# Mutating a minibinder against a DGC domain-containing protein

The surface covered by this 71-residue minibinder was a patchwork of helices and loops, mixing nonpolar side chains, charged groups and exposed backbone. It belonged to a DGC domain-containing protein from Methanobrevibacter arboriphilus. All structures and outcomes here were computed, so they are plausible predictions that no measurement has checked.

Target sequence: MIILLINYTINYHNIKLENIYKYYKILKYRIIVGEKMENKISIAACNGMSALGLVGRAACNDLSTENDNILSICITATAADNQEFNQIIKKYPIIAINGCSDDCVNKILKSKDIETEKTYNIDKILEEKNLKVIDPSRLDSEGEKAVKELKNVIEAELKKM

Starting binder: DELRAAVYQLAQDILTIAQRMGNVDAGRRALQLLREDFAGSGVDDALPDVVAQIEARFDALDELDRQRRAS

Predicted complex (target, then binder):
């Protein structure tokens, strides 16, 4: 029952008004019960405050919530040289999701001697889809469309892997 | 151990969801719940830093919102 409720509510976490609160409790509960998942792919998103960074983090959050085989990696913890987090990062192949062509995620990972399996640039993906995201303070309808398109690109890559 | 990594990930998820929804106040409340729930849990050395980092990001979002309203 509790595991089914956690999975069910995680799948409903996204844009509903209410519930950073409920989402937070579900994630905390998942950690406390010590859920063991075989995470096969890690995704590291740009940690910037830009609209592109937000799109990347939102897509990674959605993917890890929707797929038991996907681990979302906090690049801020990696940059801070957190030894425990670095061990988690090296465990699985990594897809790097950068906001722009500066490749900041890849630079951080390279500085820790961590290789990536695949690298994407959100600005290039969105340009090819004629999508533009400007607002760093929230996702509007265009921002949510950008998240959906980024998820589609990543999901297609995971099938090839 | 894995608890420290989980606390960082939870804090980052709180920021992401709050920013996505445009609801900084709810994000700050969720962050304080995280702080309260993990106090005394063997991550007391990491909690202040994690909370401070995410609070600074919420402050930046509030500043952007203030600048937008002023224009």

Each candidate was made from, and compared with, the working design, meaning the best one up to that point.

1. R20S was predicted to impair binding severely. In the binder's first helix, Arg20 had formed salt bridges with target Asp62 and Glu144, rested against Ala58 and Leu139, and shared a backbone hydrogen bond with Leu139. With serine, the binder could not be placed reliably, probably because a short, neutral side chain could neither reach the acids nor cover the nonpolar surface.

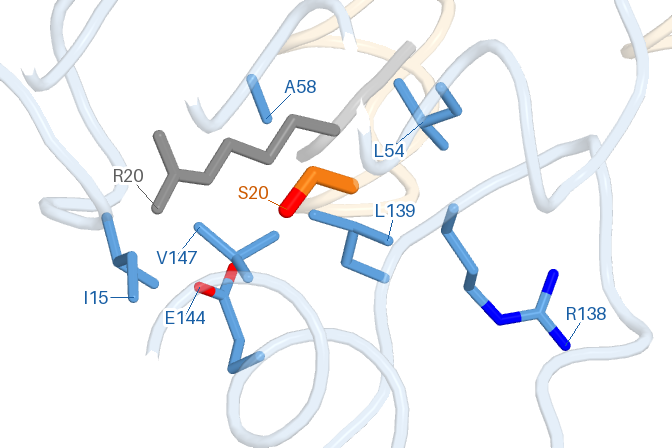
R20S is laid onto the earlier pose, with the old side chain gray, the new one orange, and target residues including Ala58, Leu139 and Glu144 blue. The close-ups each come from a single predicted structure, whose polar contacts are dashed; a bond that most other predictions lack is treated as absent in the text.

2. T16Y+D37Q ranked far worse. Binder Thr16, in the first helix, had hydrogen-bonded to target Arg57 and touched Ala58. Binder Asp37, in the second, had a hydrogen bond to target Tyr24 and a salt bridge to Lys28. No dependable complex emerged. Crowding by tyrosine or loss of the negative charge could each have been responsible.

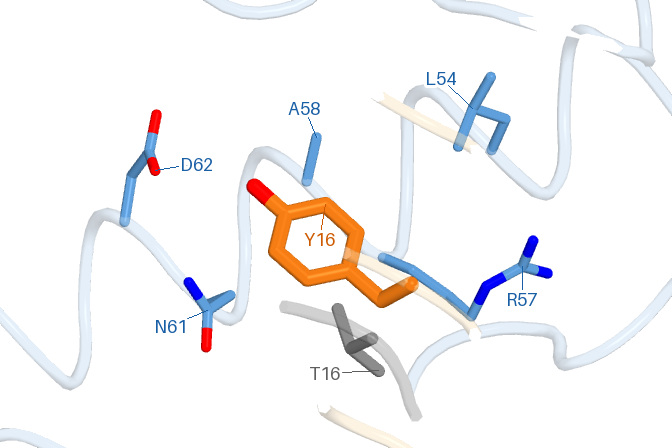
T16Y is shown with target Arg57, Ala58 and Asn61.

3. With L10S, computed binding went down. Leu10 of the binder's first helix had nestled against target Leu27 and Ile31, whereas serine only grazed Ile6. The salt bridge from binder Arg4 to target Glu84 also disappeared. A small hydroxyl group was presumably a poor cover for this greasy patch.

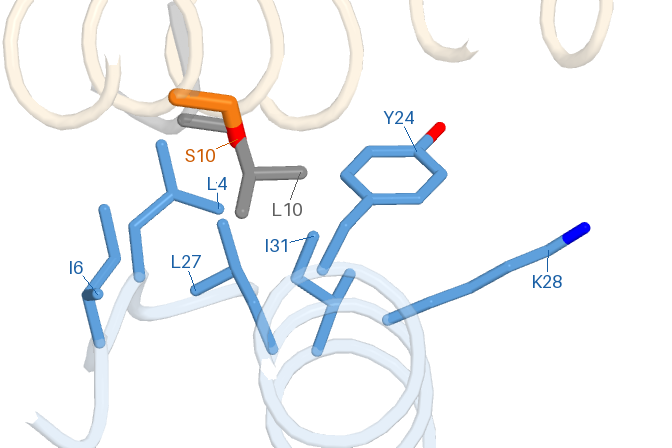
L10S is shown with target Ile6, Leu27 and Ile31.

4. Y8R+D13R was strongly disfavored by the calculation. In the binder's first helix, Tyr8 had leaned on target Ala77, while Asp13 had touched target Leu27 and hydrogen-bonded to Asn61. The candidate's placement was too uncertain to assign new contacts. Long, positive side chains may have suited neither site, though one mutation alone could have caused the drop.

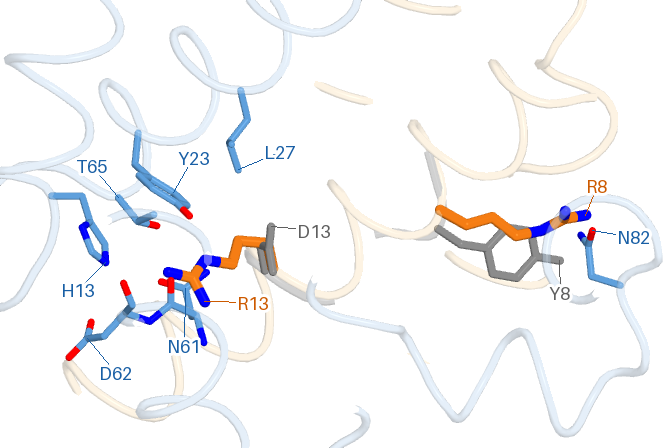
Y8R+D13R is overlaid on the earlier pose near target Leu27, Asn61, Asp62 and Asn82.

5. L10W+L64W weakened the modelled interaction. Binder position 10 traded target Leu27 and Ile31 for Ile2 and Tyr24. In the third helix, binder position 64 spread from target Pro136 onto Asp135 and Ser137. The binder shifted, losing its Arg4 salt bridge to target Glu84 and its Arg68 hydrogen bond to target Ser137. The added bulk seemed to disturb the fit, but neither tryptophan could be singled out.

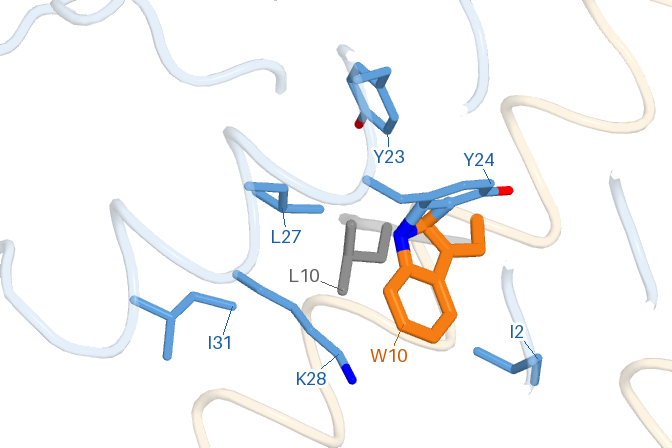
L10W is shown with target Ile2, Tyr24, Leu27 and Ile31.

6. R4Y+I17Q was predicted to improve binding, and this candidate became the working design. Both mutations lay in the binder's first helix. Position 4 gave up its salt bridge with target Glu84 and settled against Asn82. Binder position 17 exchanged packing against target Ile20 and Tyr23 for a hydrogen bond to Asn61. An aromatic contact and a pairing of amides were both plausible gains, and their contributions were not separated.

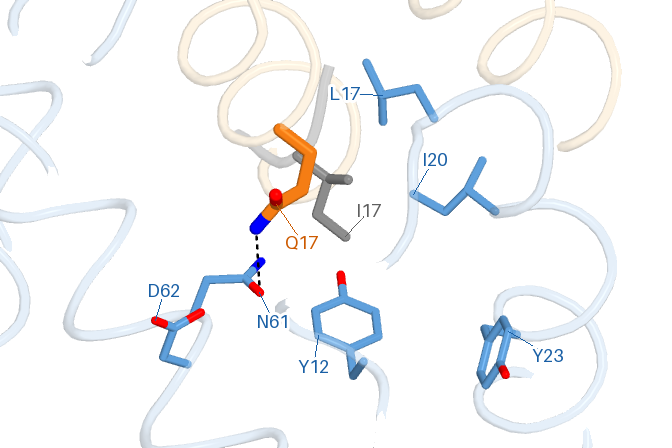
I17Q is shown with target Ile20, Tyr23 and Asn61.

7. R20L sent computed binding sharply down. Binder Arg20 had paired with target Asp62 and Glu144, and with leucine no trustworthy arrangement was found. Since a nonpolar replacement fared poorly just as serine had, the site probably depended on arginine's charge and reach.

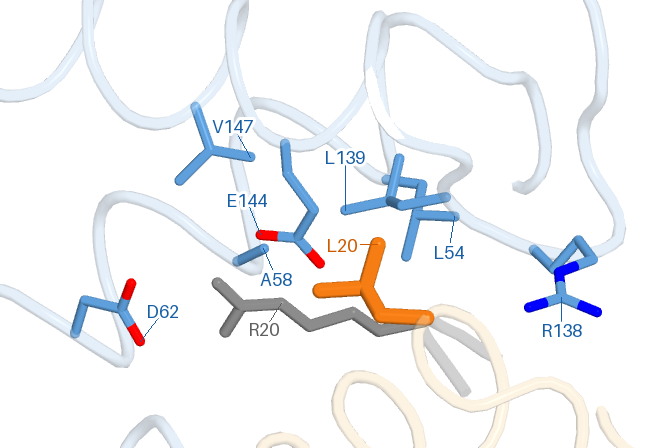
R20L is overlaid on the earlier pose near target Asp62, Leu139 and Glu144.

8. Q19I+Q53F ranked much worse. Gln19, in the binder's first helix, had hydrogen-bonded to target Arg57 and the backbones of Met49 and Pro136 while lying against Leu54. Binder Gln53, in the third helix, had merely brushed target Thr76. The candidate had no well-defined pose. The old contacts pointed toward position 19, although this pair alone could not establish that.

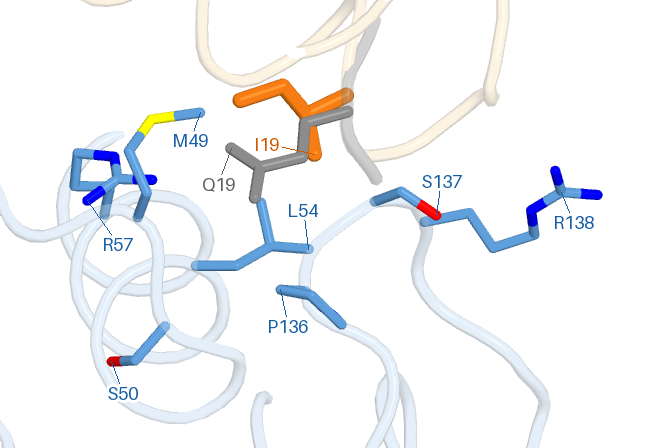
Q19I is shown with target Met49, Leu54, Arg57 and Pro136.

9. Q19F made the modelled interaction much weaker and left the binder's position unresolved. A phenyl ring offered no substitute for glutamine's hydrogen bonds to target Met49, Pro136 and Arg57, and it may also have been too bulky.

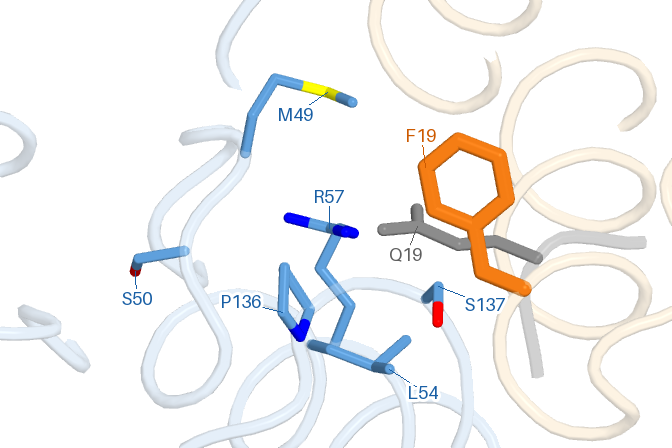
Q19F is shown with target Met49, Leu54, Arg57 and Pro136.

10. Q19I alone was heavily disfavored, again without a reliable complex. This mutation was therefore damaging even without Q53F. Both branched and aromatic nonpolar side chains had now fared badly, suggesting that the target's backbone and Arg57 needed a hydrogen-bonding partner here.

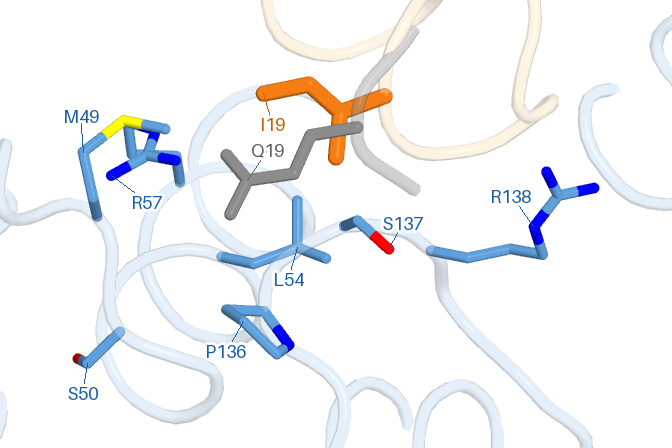
Q19I is shown amid target Met49, Ser50, Arg57 and Pro136.

11. L10M left computed binding about the same and was not kept. In the working design, binder Leu10 had touched target Tyr24, Leu27 and Ile31, while methionine retained only Leu27 in a shifted pose. Alongside the serine and tryptophan candidates, this suggested that a medium-sized nonpolar side chain mattered more than its exact partners.

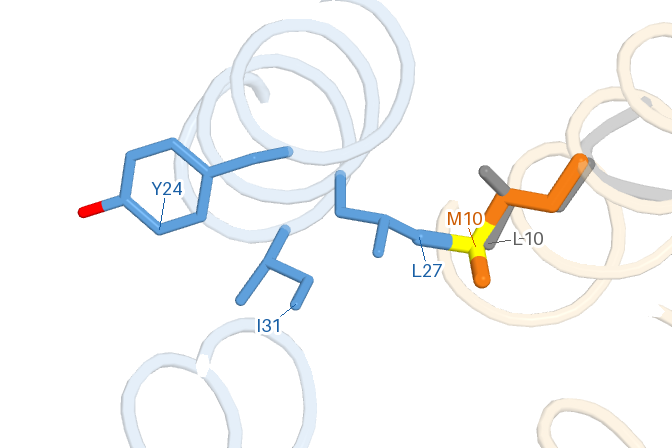
L10M is shown with target Tyr24, Leu27 and Ile31.

12. L34V+L64F ranked about level with the working design, which stayed in place. Leu34, in the binder's second helix, had met target Tyr24 through packing and a backbone hydrogen bond, but valine made no lasting contact. Binder Phe64 kept target Pro136 and added Ser137. Either both mutations mattered little or their effects cancelled.

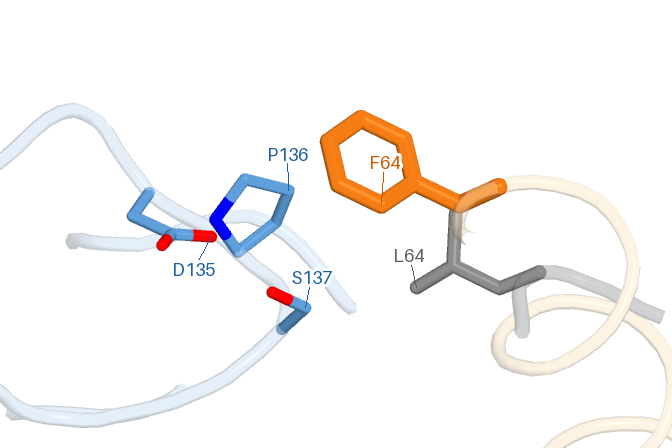
L64F is shown with target Asp135, Pro136 and Ser137.

13. A26G was favored by the calculation and carried forward. Neither alanine nor glycine at this position in the binder's second helix touched the target consistently. The only new contact brought binder Arg68 near target Arg138, a normally repulsive pairing, so the contacts did not explain the gain.

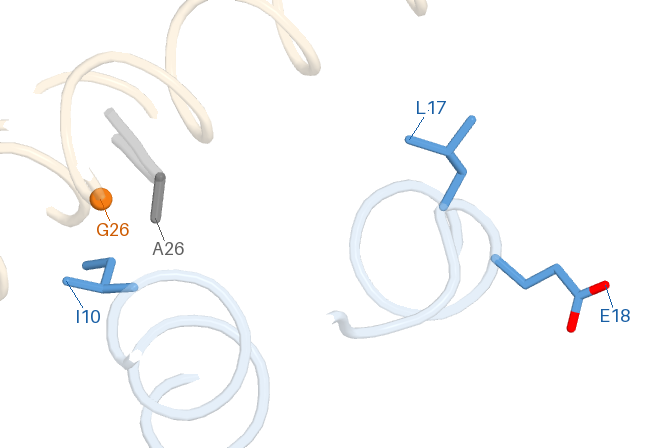
A26G is shown with target Ile10, Leu17 and Glu18.

14. L61V strengthened the modelled interaction and joined the working design. Leu61, in the binder's third helix, had rested on target Met49, and valine touched both Met49 and Ser137. The pose shifted, bringing binder Leu3 against target Lys25, Tyr29 and Glu84. Binder Arg68 lost its hydrogen bond to target Ser137 but also escaped Arg138. The shorter side chain may have let the whole binder settle more favorably.

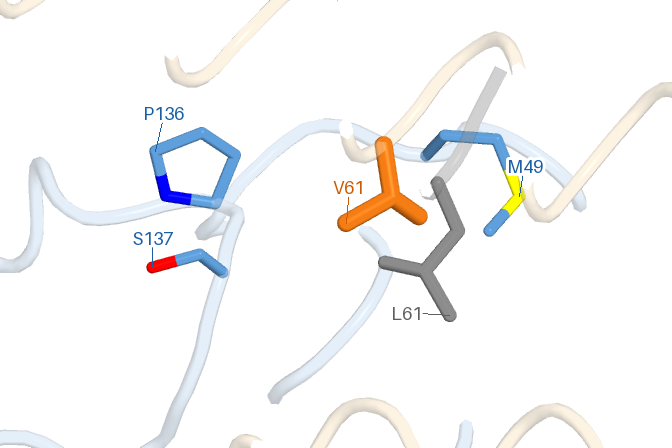
L61V is shown with target Met49, Pro136 and Ser137.

15. Q12Y was predicted to impair binding. Gln12, in the binder's first helix, had lain against target Cys74, and tyrosine added Thr76. However, binder Leu15 lost its packing with target Met49, binder Gln19 its hydrogen bond to that residue's backbone, and binder Arg29 its hydrogen bond to target His13. Accommodating the ring apparently cost more elsewhere than it gained locally.

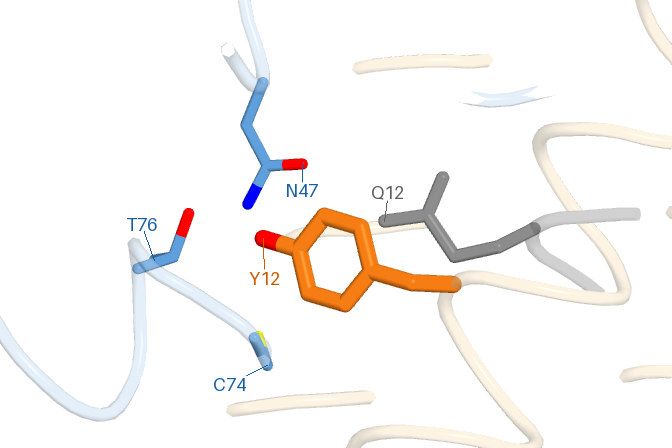
Q12Y is shown with target Asn47, Cys74 and Thr76.

16. A6K+M21W made little difference to computed binding and was set aside. In the binder's first helix, position 6 moved from target Tyr21, Tyr24 and Lys25 to Ile31, and position 21 from target Asn7 and Ile10 to Asn19 and Glu144. As the pose shifted, binder Glu2 gained a salt bridge to target Lys91, while binder Leu3 lost its recently acquired packing. One set of contacts seemed to replace another of similar worth.

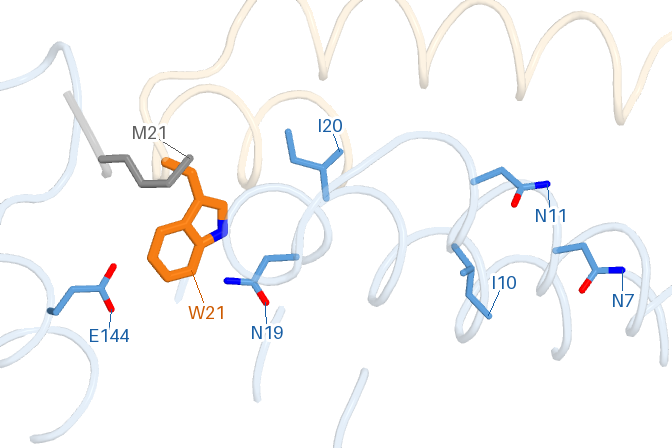
M21W is shown with target Asn7, Ile10, Asn19 and Glu144.

17. D1K+R57V ranked far worse. The binder's first residue only skimmed the target before and after. Binder Arg57, in the third helix, had hydrogen-bonded to the side chain and backbone of target Asn47 and touched Met49, whereas valine kept only Met49. Losing those bonds probably outweighed any relief of repulsion from the target's own Arg57, although D1K could have contributed.

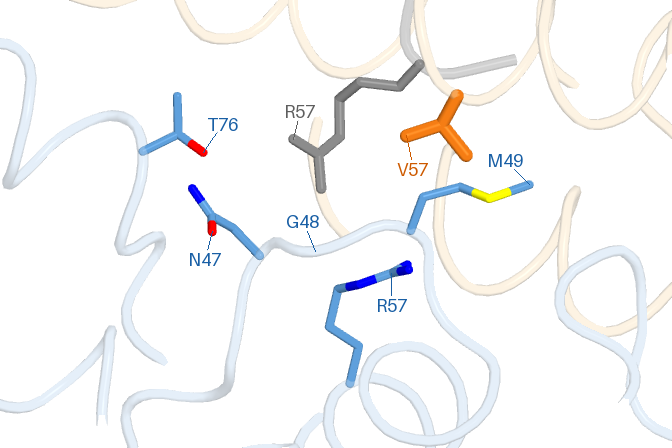
R57V is shown with target Asn47, Met49 and Arg57.

The best design was candidate 14, which carried R4Y+I17Q+A26G+L61V. It ranked far better than the start, and its interface was predicted with confidence.

Final binder: DELYAAVYQLAQDILTQAQRMGNVDGGRRALQLLREDFAGSGVDDALPDVVAQIEARFDAVDELDRQRRAS

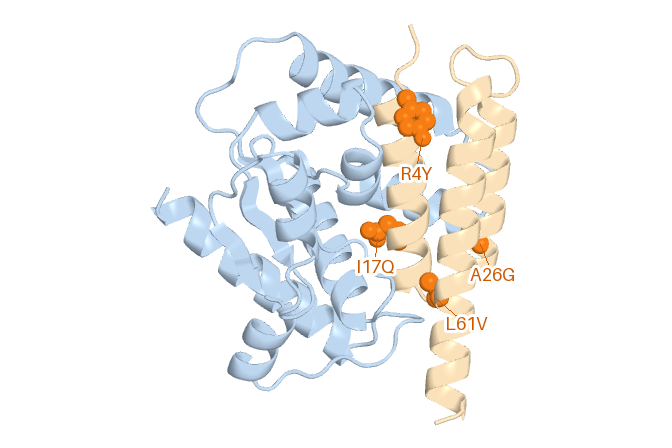
The final complex is shown with the target pale blue, the binder pale orange, and the side chains from R4Y+I17Q+A26G+L61V as orange spheres.

The predictions favored a binder anchored by specific polar contacts. Its Arg20 supplied a long, positive side chain for target Asp62 and Glu144, and its Gln19 an amide for target Arg57 and the backbones of Met49 and Pro136. Binder Arg57, bonded to target Asn47, probably belonged with them. That evidence came from paired mutations, as did the weaker case for keeping binder Tyr8, Asp13, Thr16 and Asp37.

Around these anchors, the calculation favored leucine or methionine at binder position 10, compact valine at 61, glycine at 26, and Tyr4 together with Gln17. In the final pose, that pair lay against target Phe85 and Ile6 respectively, so their earlier partners were apparently not essential. The changes to avoid, by these predictions, were removing the charge and reach at binder position 20, making 19 nonpolar, shrinking 10 to a small polar residue, and placing a bulky ring at 12.